# Mutating a nanobody against a bacterial macro domain-containing protein

The target is a bacterial macro domain-containing protein, or possibly one domain of it. The binding site combines helices and loops, with hydrophobic patches bordered by acidic residues.

Target sequence: MGIYIELNNFEVPKNLLFLKAEVKYGAPNYKKMIDELKKHHEMTNEKIAYLLPMAGASGVADWARGVTPKYEVGEAFIELWKALTDKTNQDIPRVKYWRV

Starting nanobody (VHH) sequence: EVQLVESGGGLVQPGGSLTLSCAASGSISGIILTAWYRQAPGKKRELVAGILDSGFLIYADSVKGRFTISRDNAKNSVYLQMNSLRAEDTAVYYCAVLPRPNLNIFHWGQGTLVTVSS

Co-folded model of the target and the binder:
């Protein structure tokens, strides 16, 4: 059984990149995505919830604190985020971790 | 300026079907979301179904499997097919678009009343 180590805001050392243990990119970082919408796109938890009928403002606030949305709701949020930011799947911030 | 005109509302029996249409006119650019919202008496206006710019479809849980949103870009129109209608679907239905930036939230139509009653 592998142990997942969550590496938020961690840059992999350059010498480790060549001799690496496998770096796994994890689930979308919903906290960062919500922060971006609030800071740069004039969103609030209430506005986001108004655009996503499957969540209330409290649900969005939970995601902002690190709770992972259910798969279907998370997928809809990602599509909304792409539409609001004009970014692509490659731009999705991810939770990074090592598989040991 | 964008104008949205809804049509297709009316009285229908439970289990029946209706198709709502929304025709858009005027200059529309940078649309993020095209959607149907509804408002029942004494309740908040809620999203029923929407289409994001990417074509991704959003449905409220209460209408999944019964309602279908579609868009005809050539006619500048959006549709809501409503099947298996229930009394709780009774509301004024609004067509809405959310354009890109300076999100003055939405351009709304005037609404079309749907009444589901025997």
């Amino acid at each position: 059984m592998g142990i997942y180590i969550e590496l938020n805001n961690f840059e992999v050392p350059k010498n480790l990149l060549f001799l690496k243990a496998e770096v796994k990119y994890g689930a979308p970082n919903y906290k960062k995505m919500i922060d971006e919408l609030k800071k740069h796109h004039e969103m609030t938890n209430e506005k986001i919830a108004y655009l996503l009928p499957m969540a209330g403002a409290s649900g969005v606030a939970d995601w902002a604190r690190g709770v992972t949305p259910k798969y279907e709701v998370g997928e809809a949020f990602i599509e909304l985020w792409k539409a609001l930011t004009d970014k692509t799947n490659q731009d999705i911030p991810r939770v990074k971790y090592w598989r040991v | 300026e964008v104008q949205l005109v809804e049509s297709g509302g009316g009285l229908v029996q439970p289990g029946g079907s209706l198709t709502l249409s929304c025709a858009a006119s005027g200059s529309i650019s940078g649309i993020i979301l095209t959607a149907w919202y509804r408002q029942a008496p004494g309740k908040k206006r809620e999203l029923v179904a929407g289409i994001l710019d990417s074509g991704f479809l959003i449905y409220a849980d209460s209408v999944k499997g019964r309602f279908t949103i579609s868009r005809d870009n050539a006619k500048n129109s959006v549709y809501l097919q409503m099947n298996s209608l229930r009394a709780e679907d009774t509301a004024v239905y609004y067509c809405a678009v959310l354009p890109r930036p300076n999100l003055n939230i939405f351009h709304w139509g005037q609404g079309t009343l749907v009444t589901v009653s025997s």

Numbering runs sequentially along each chain, without an antibody scheme, and residues belong to the binder unless marked as the target's. All structures and binding changes here are computational predictions, not observations.

Initially, framework residues Y37 and W108 meet target Y50, while L47 covers target P53. CDR2 lies against the helix carrying target E75 to L80, and CDR3 reaches target L51 and D86. Each variant is made from the best design so far, the incumbent, and its mutations are kept only if it takes over.

## L52N and F56R

Problem: Should I expect L52N with F56R to leave binding intact, or change it?

Solution: Expect a change, much for the worse. In CDR2, L52 rests against target E79 and L80, and F56 against target E75, A76 and E79. The variant cannot be placed reliably. Arginine might seem suited to those glutamates, but nonpolar packing on this helix probably matters more.

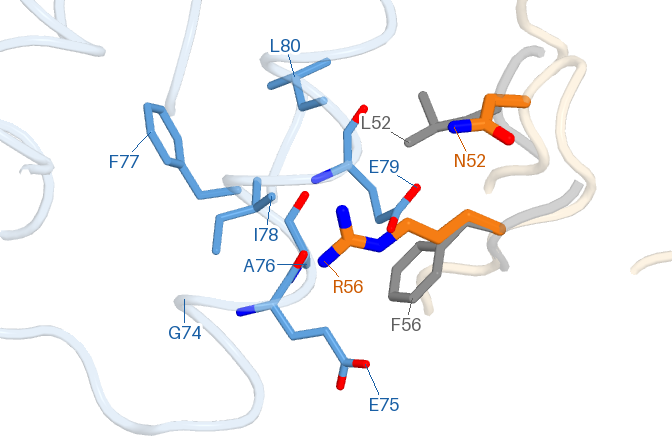
L52N and F56R beside target E75, A76, E79 and L80, with old side chains gray, new ones orange and target residues blue. Dashes in these pictures mark polar contacts in a single prediction; the text follows the consensus of the predictions, so the two can differ.

## Y59K and F106L

Problem: Describe the predicted binding consequence of Y59K with F106L.

Solution: Improvement. This variant becomes the incumbent. Position 59 in CDR2 only grazes target P53 and M54 with either side chain. In CDR3, L106 keeps the contact with target Y50 but gives up target L51, which L47 picks up. S54 loses its hydrogen bond to target E79. Repacking may explain the gain, though neither mutation is isolated.

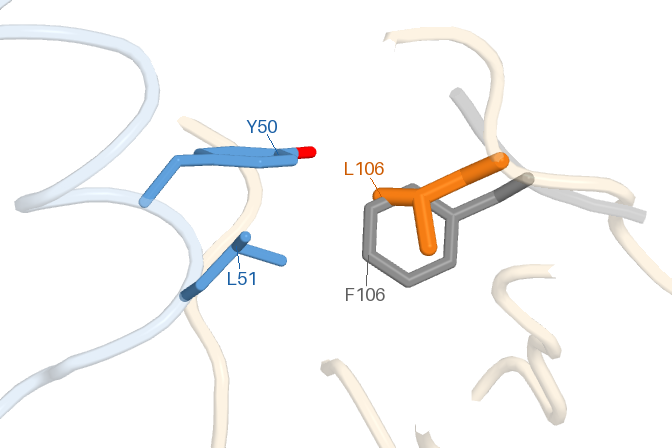
F106L beside target Y50 and L51.

## L33W, I58F and R100S

Problem: Where is the L33W, I58F, R100S variant predicted to land relative to the incumbent?

Solution: Far below it, with no dependable binding mode. L33 in CDR1 skims target L51, I58 in CDR2 sits on target P53, and R100 in CDR3 forms a salt bridge with target D86. Two bulky rings may crowd the interface, while serine cannot supply the charge.

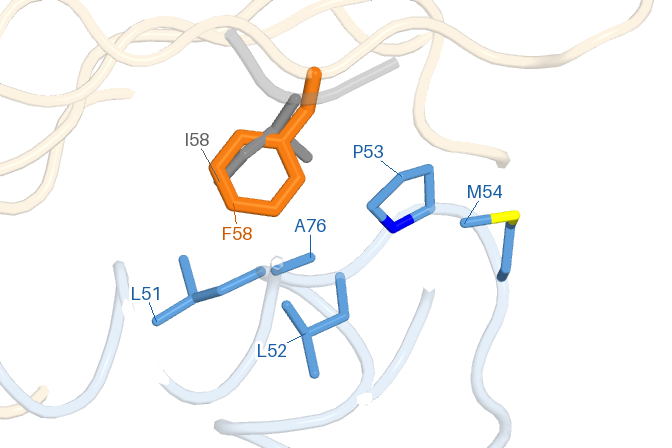
I58F near target L52, P53 and M54.

## I32F and I58E

Problem: Should I expect I32F with I58E to preserve binding, or change it?

Solution: Expect a large change for the worse. The nanobody docks differently: position 32 in CDR1 moves from target A83 to target A76 and E79. E58 leaves target P53 for target M54 and a salt bridge with target K70. The new charge pair apparently cannot make up for the original fit.

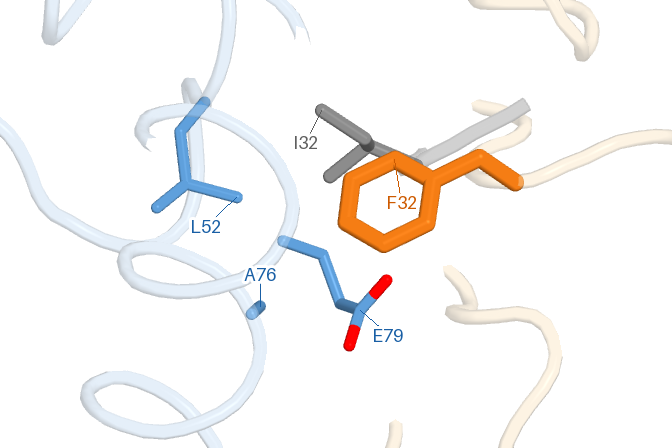
I32F with target L52, A76 and E79.

## G30S and I105A

Problem: What do G30S and I105A do to predicted binding?

Solution: Improvement. Both mutations carry forward. Neither position 30 in CDR1 nor 105 in CDR3 touches the target consistently, before or after, and L103 loses its packing against target H41 and L84. The contacts do not explain this gain.

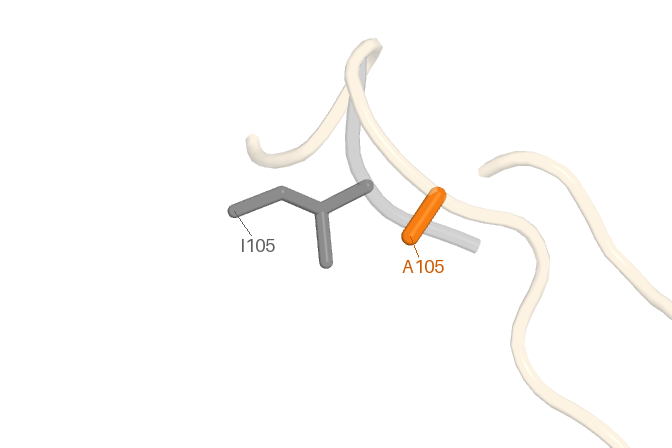
I105A, with no target residue close enough to draw.

## R100F and N104T

Problem: Where does the prediction put R100F with N104T relative to the incumbent?

Solution: Far below it. In the incumbent's CDR3, R100 hydrogen-bonds to the backbone of target A83 and pairs with target D86, while N104 hydrogen-bonds to target E42. Phenylalanine can make neither of arginine's interactions, a plausible reason the variant has no trustworthy placement.

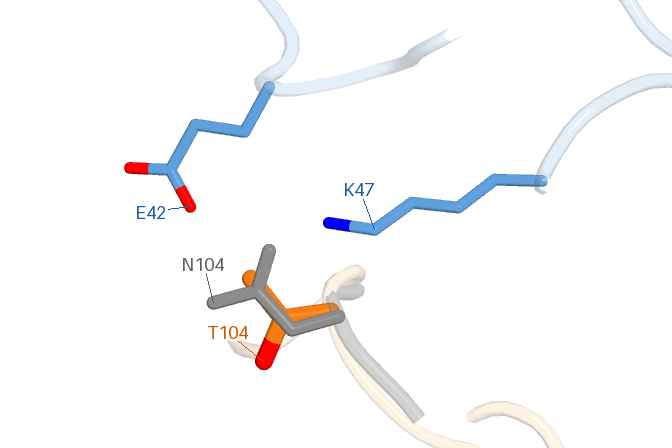
N104T near target E42 and K47.

## K59R and N104L

Problem: Should I expect K59R with N104L to leave binding intact, or change it?

Solution: Expect it to stay about intact, so the incumbent remains. R59 brushes target P53 just as lysine does. L104 gives up the hydrogen bond to target E42 and only skims target E42 and K47, suggesting that this bond is dispensable.

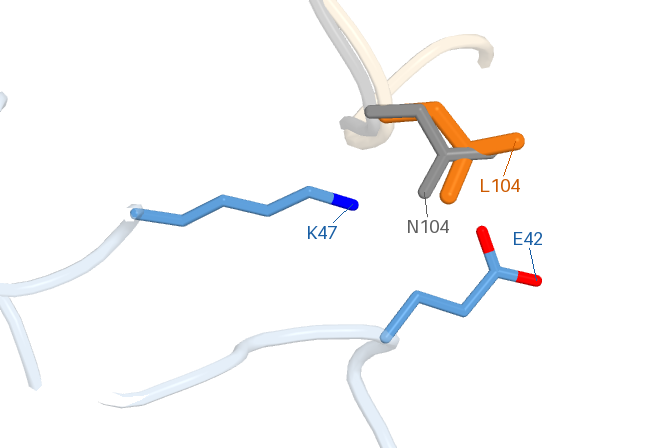
N104L near target E42 and K47.

## S54G and L106H

Problem: Describe the modelled binding consequence of S54G with L106H.

Solution: Decline. It is steep, and no convincing complex emerges. S54 in CDR2 hardly meets target E79, whereas L106 lies against both target Y50 and L51 in this incumbent. Polar histidine may suit that patch poorly, although glycine could also loosen CDR2.

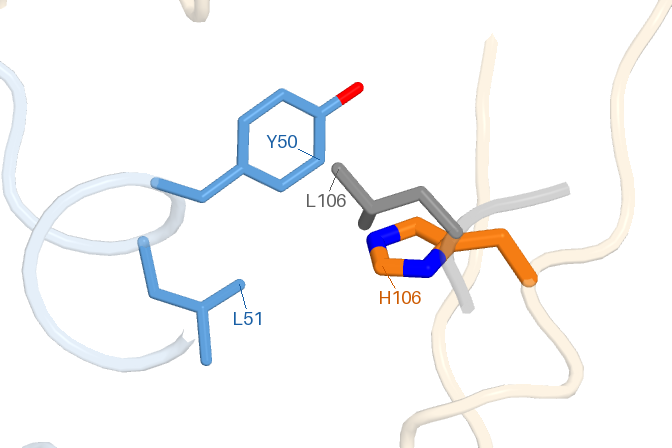
L106H beside target Y50 and L51.

## F56R and R100Q

Problem: Where is the F56R, R100Q variant predicted to land against the incumbent?

Solution: Far below it, with its docking uncertain. It removes both the ring covering target E75, A76 and E79 and the charge paired with target D86. Either loss could be responsible, and a new arginine near the glutamates does not rescue the variant.

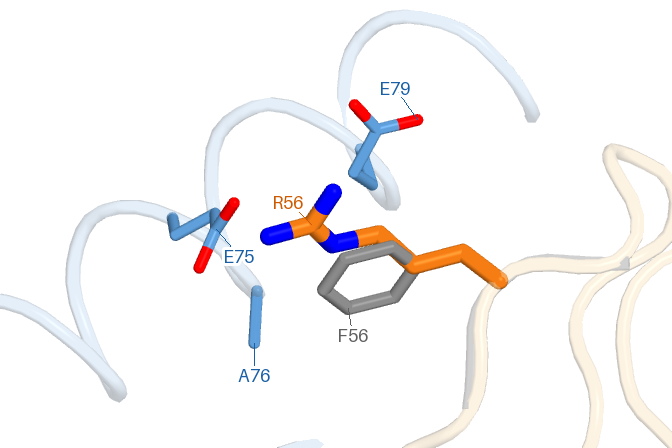
F56R beside target E75, A76 and E79.

## L52N and I58P

Problem: Should I expect binding to hold steady with L52N and I58P, or change?

Solution: Expect a sharp change for the worse, with no reliable placement. Both hydrophobic side chains normally touch the target, L52 at target E79 and L80, and I58 at target P53. Asparagine is probably too polar to substitute, and proline may distort the strand.

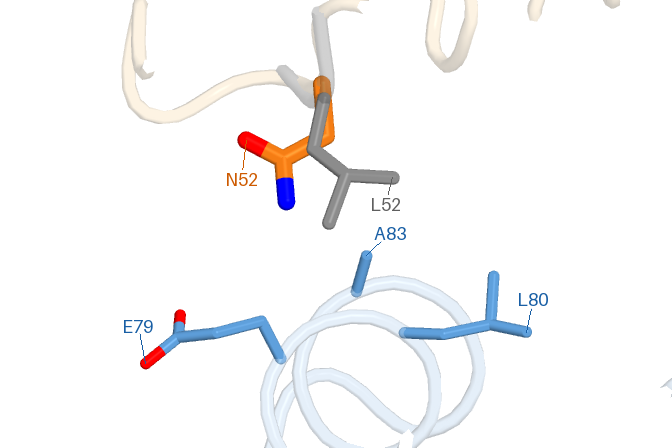
L52N beside target E79, L80 and A83.

## I58V, R100F and L103W

Problem: Which word describes the predicted binding effect of I58V, R100F and L103W?

Solution: Decline. The drop is large and the binding mode unresolved. Valine shortens the side chain on target P53, phenylalanine cannot keep the polar links to target A83 and D86, and tryptophan adds bulk where L103 in CDR3 grazes target M43. Their shares cannot be separated.

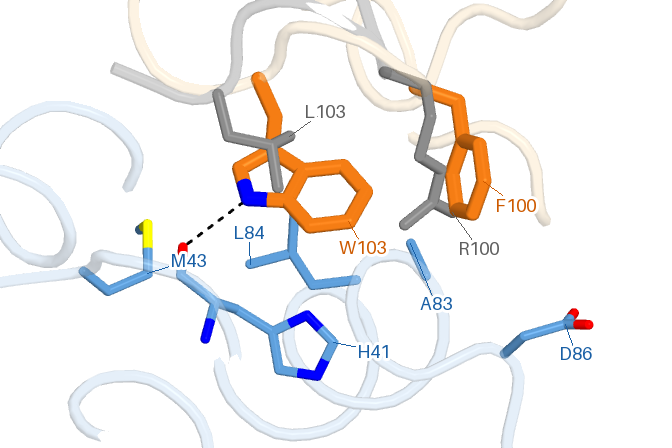
L103W and R100F among target H41, M43, A83, L84 and D86.

## L52G and K59P

Problem: Where does L52G with K59P land in predicted binding, relative to the incumbent?

Solution: Far below it, without a credible docked structure. Glycine removes the side chain that meets target E79 and L80. K59 scarcely reaches target P53, so any harm from proline more likely comes through the backbone.

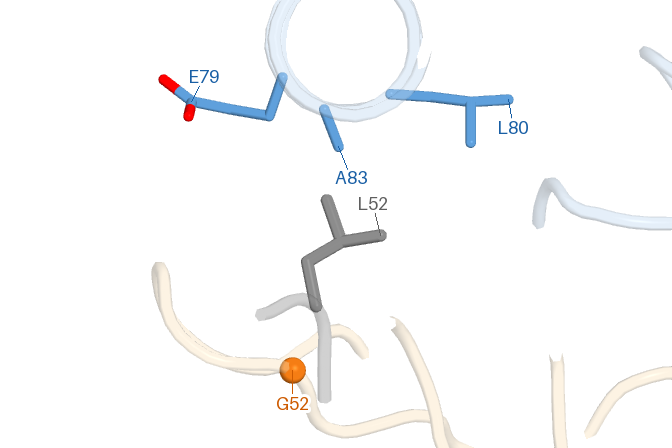
L52G beside target E79, L80 and A83.

## F56Y, L98V and N104W

Problem: Should I expect F56Y, L98V and N104W to leave binding intact, or change it?

Solution: Expect it to worsen greatly. Y56 retains target A76 and E79 but loses target E75. In CDR3, the shorter V98 hardly reaches target L51, which leucine packs against. New contacts, W104 with target K47 and L103 with target L84, seem unable to offset those losses.

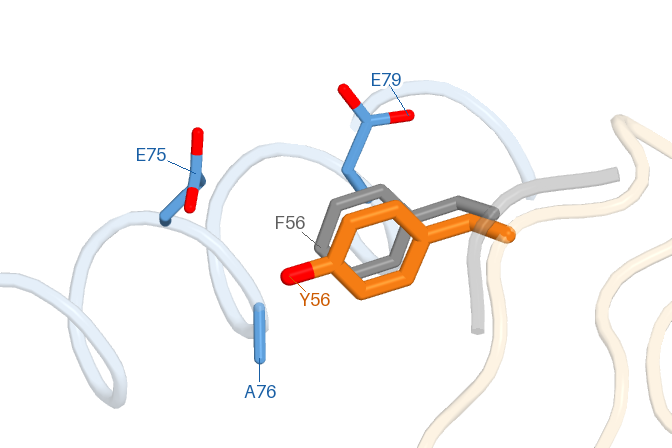
F56Y beside target E75, A76 and E79.

## F56L, L103H and L106I

Problem: Describe the computed binding consequence of F56L, L103H and L106I.

Solution: Decline. It is severe, and the variant's position on the target is uncertain. Leucine offers less surface than F56 to target E75, A76 and E79, and isoleucine branches differently from L106 beside target Y50 and L51. Shape may matter beyond hydrophobicity, though H103, replacing a faint contact with target M43, could contribute.

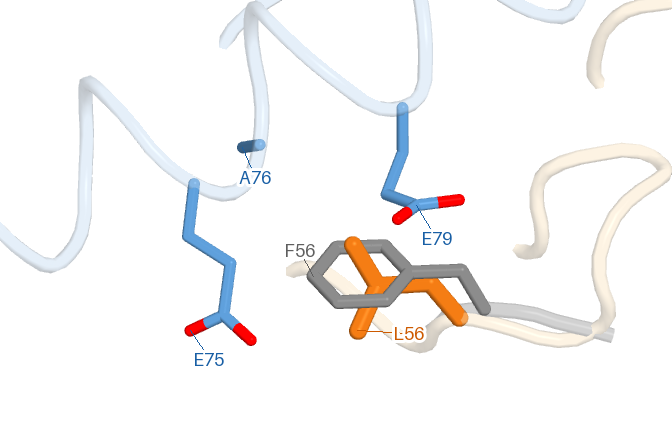
F56L beside target E75, A76 and E79.

## L52Q and R100W

Problem: Where is the L52Q, R100W variant expected to land relative to the incumbent?

Solution: Far below it, with no well-defined complex. Glutamine puts an amide where leucine meets target E79 and L80, and tryptophan cannot form the salt bridge to target D86. The chemistry appears mismatched at both positions.

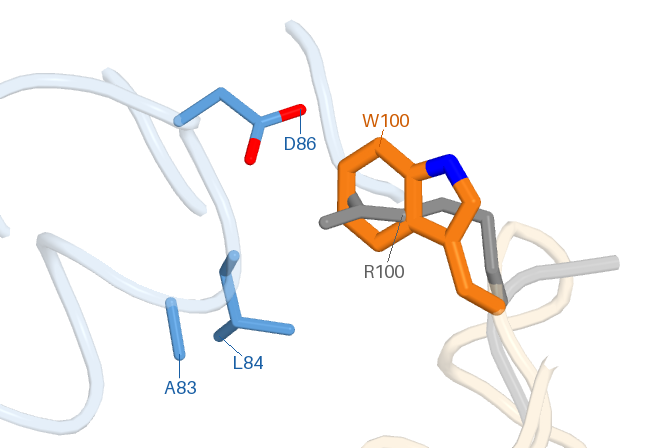
R100W near target A83, L84 and D86.

## K59F and L106V

Problem: Should I expect K59F with L106V to preserve binding, or alter it?

Solution: Expect it to become much worse. F59 still only brushes target P53, but V106 loses steady contact with target Y50 and L51. Valine's shorter reach is the likelier cause, and L103 settling against target M43 and L84 does not compensate.

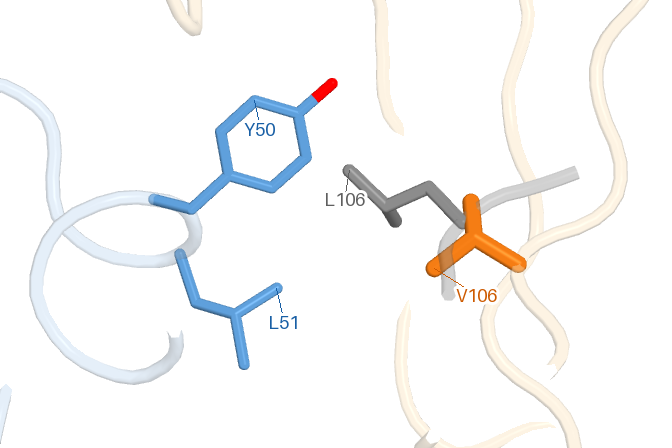
L106V beside target Y50 and L51.

## I28T, P101S and N102D

Problem: Sum up the predicted binding effect of I28T, P101S and N102D.

Solution: Improvement. The variant takes over as incumbent. Position 28 in CDR1 and positions 101 and 102 in CDR3 make no lasting target contact in either design, yet L103 now nestles against target H41, E42 and L84. The neighboring mutations may let CDR3 settle differently, but no single one can be credited.

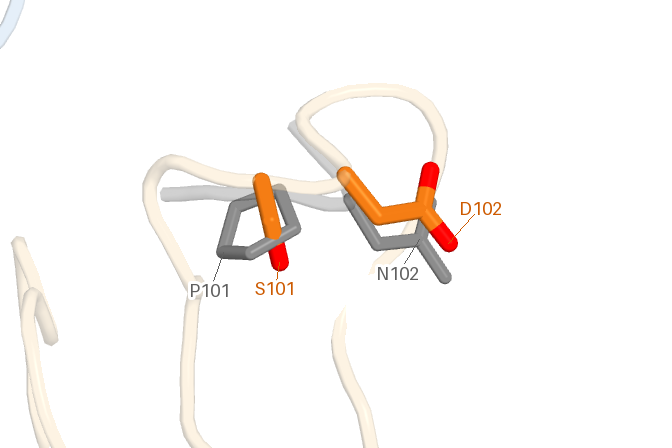
P101S and N102D, with no target residue close enough to draw.

## F56Y, L103W and L106Y

Problem: Where does the prediction place F56Y, L103W and L106Y relative to the incumbent?

Solution: Far below it. Y56 again loses target E75. W103 keeps target H41 and L84, drops target E42 and adds a backbone hydrogen bond to target K47. Y106 still meets target Y50 and L51, but L33 loses its hold on target L51. The larger side chains may disturb the surrounding fit.

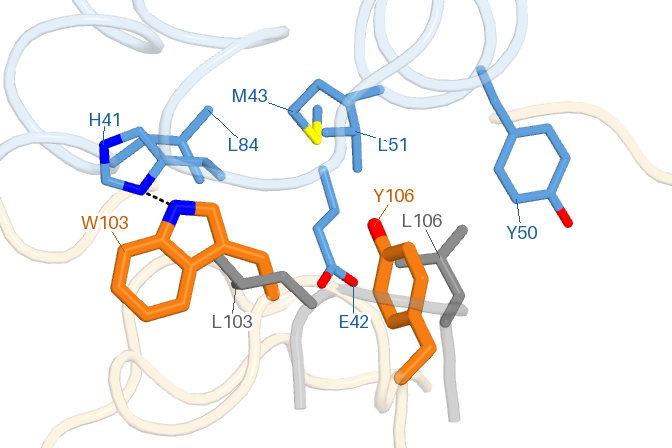
L103W and L106Y among target H41, E42, Y50, L51 and L84.

## What the predictions favor

The best design carries I28T, G30S, Y59K, P101S, N102D, I105A and F106L. It is predicted to bind far better than the start, with a confidently modelled interface.

Final sequence: EVQLVESGGGLVQPGGSLTLSCAASGSTSSIILTAWYRQAPGKKRELVAGILDSGFLIKADSVKGRFTISRDNAKNSVYLQMNSLRAEDTAVYYCAVLPRSDLNALHWGQGTLVTVSS

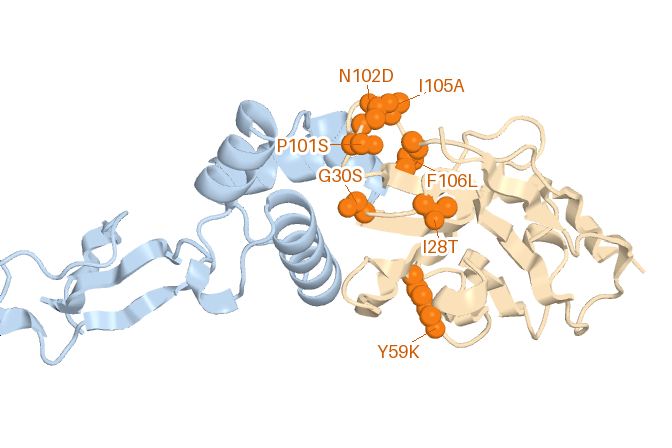
The whole final complex, with the target pale blue, the binder pale orange and side chains that differ from the start as orange spheres.

The predictions favor close hydrophobic cover over the target's Y50 to P53 stretch. Y37, W108 and L106 surround target Y50, with Y37 also hydrogen-bonding to its backbone. L33, L98 and L106 meet target L51, while L47 and I58 cover target P53. Among the side chains tried at 106, leucine appears to fit best.

On the acidic helix, they favor leucine at 52 and phenylalanine at 56. Positive side chains fit at the edges, where R100 hydrogen-bonds to the backbone of target A83 and K64 pairs with target E72, although D61 sits near that same negative charge. R100's salt bridge to target D86 is absent from the final model, so its value may lie as much in the backbone bond. L103 adds packing against target H41, E42 and L84.

The predictions disfavor variants that put polar residues or glycine at 52, replace F56, I58 or R100, or shorten L98 or L106, though each of these changes is only seen alongside others. They favor preserving this core and varying nearby loop positions that have little direct contact with the target.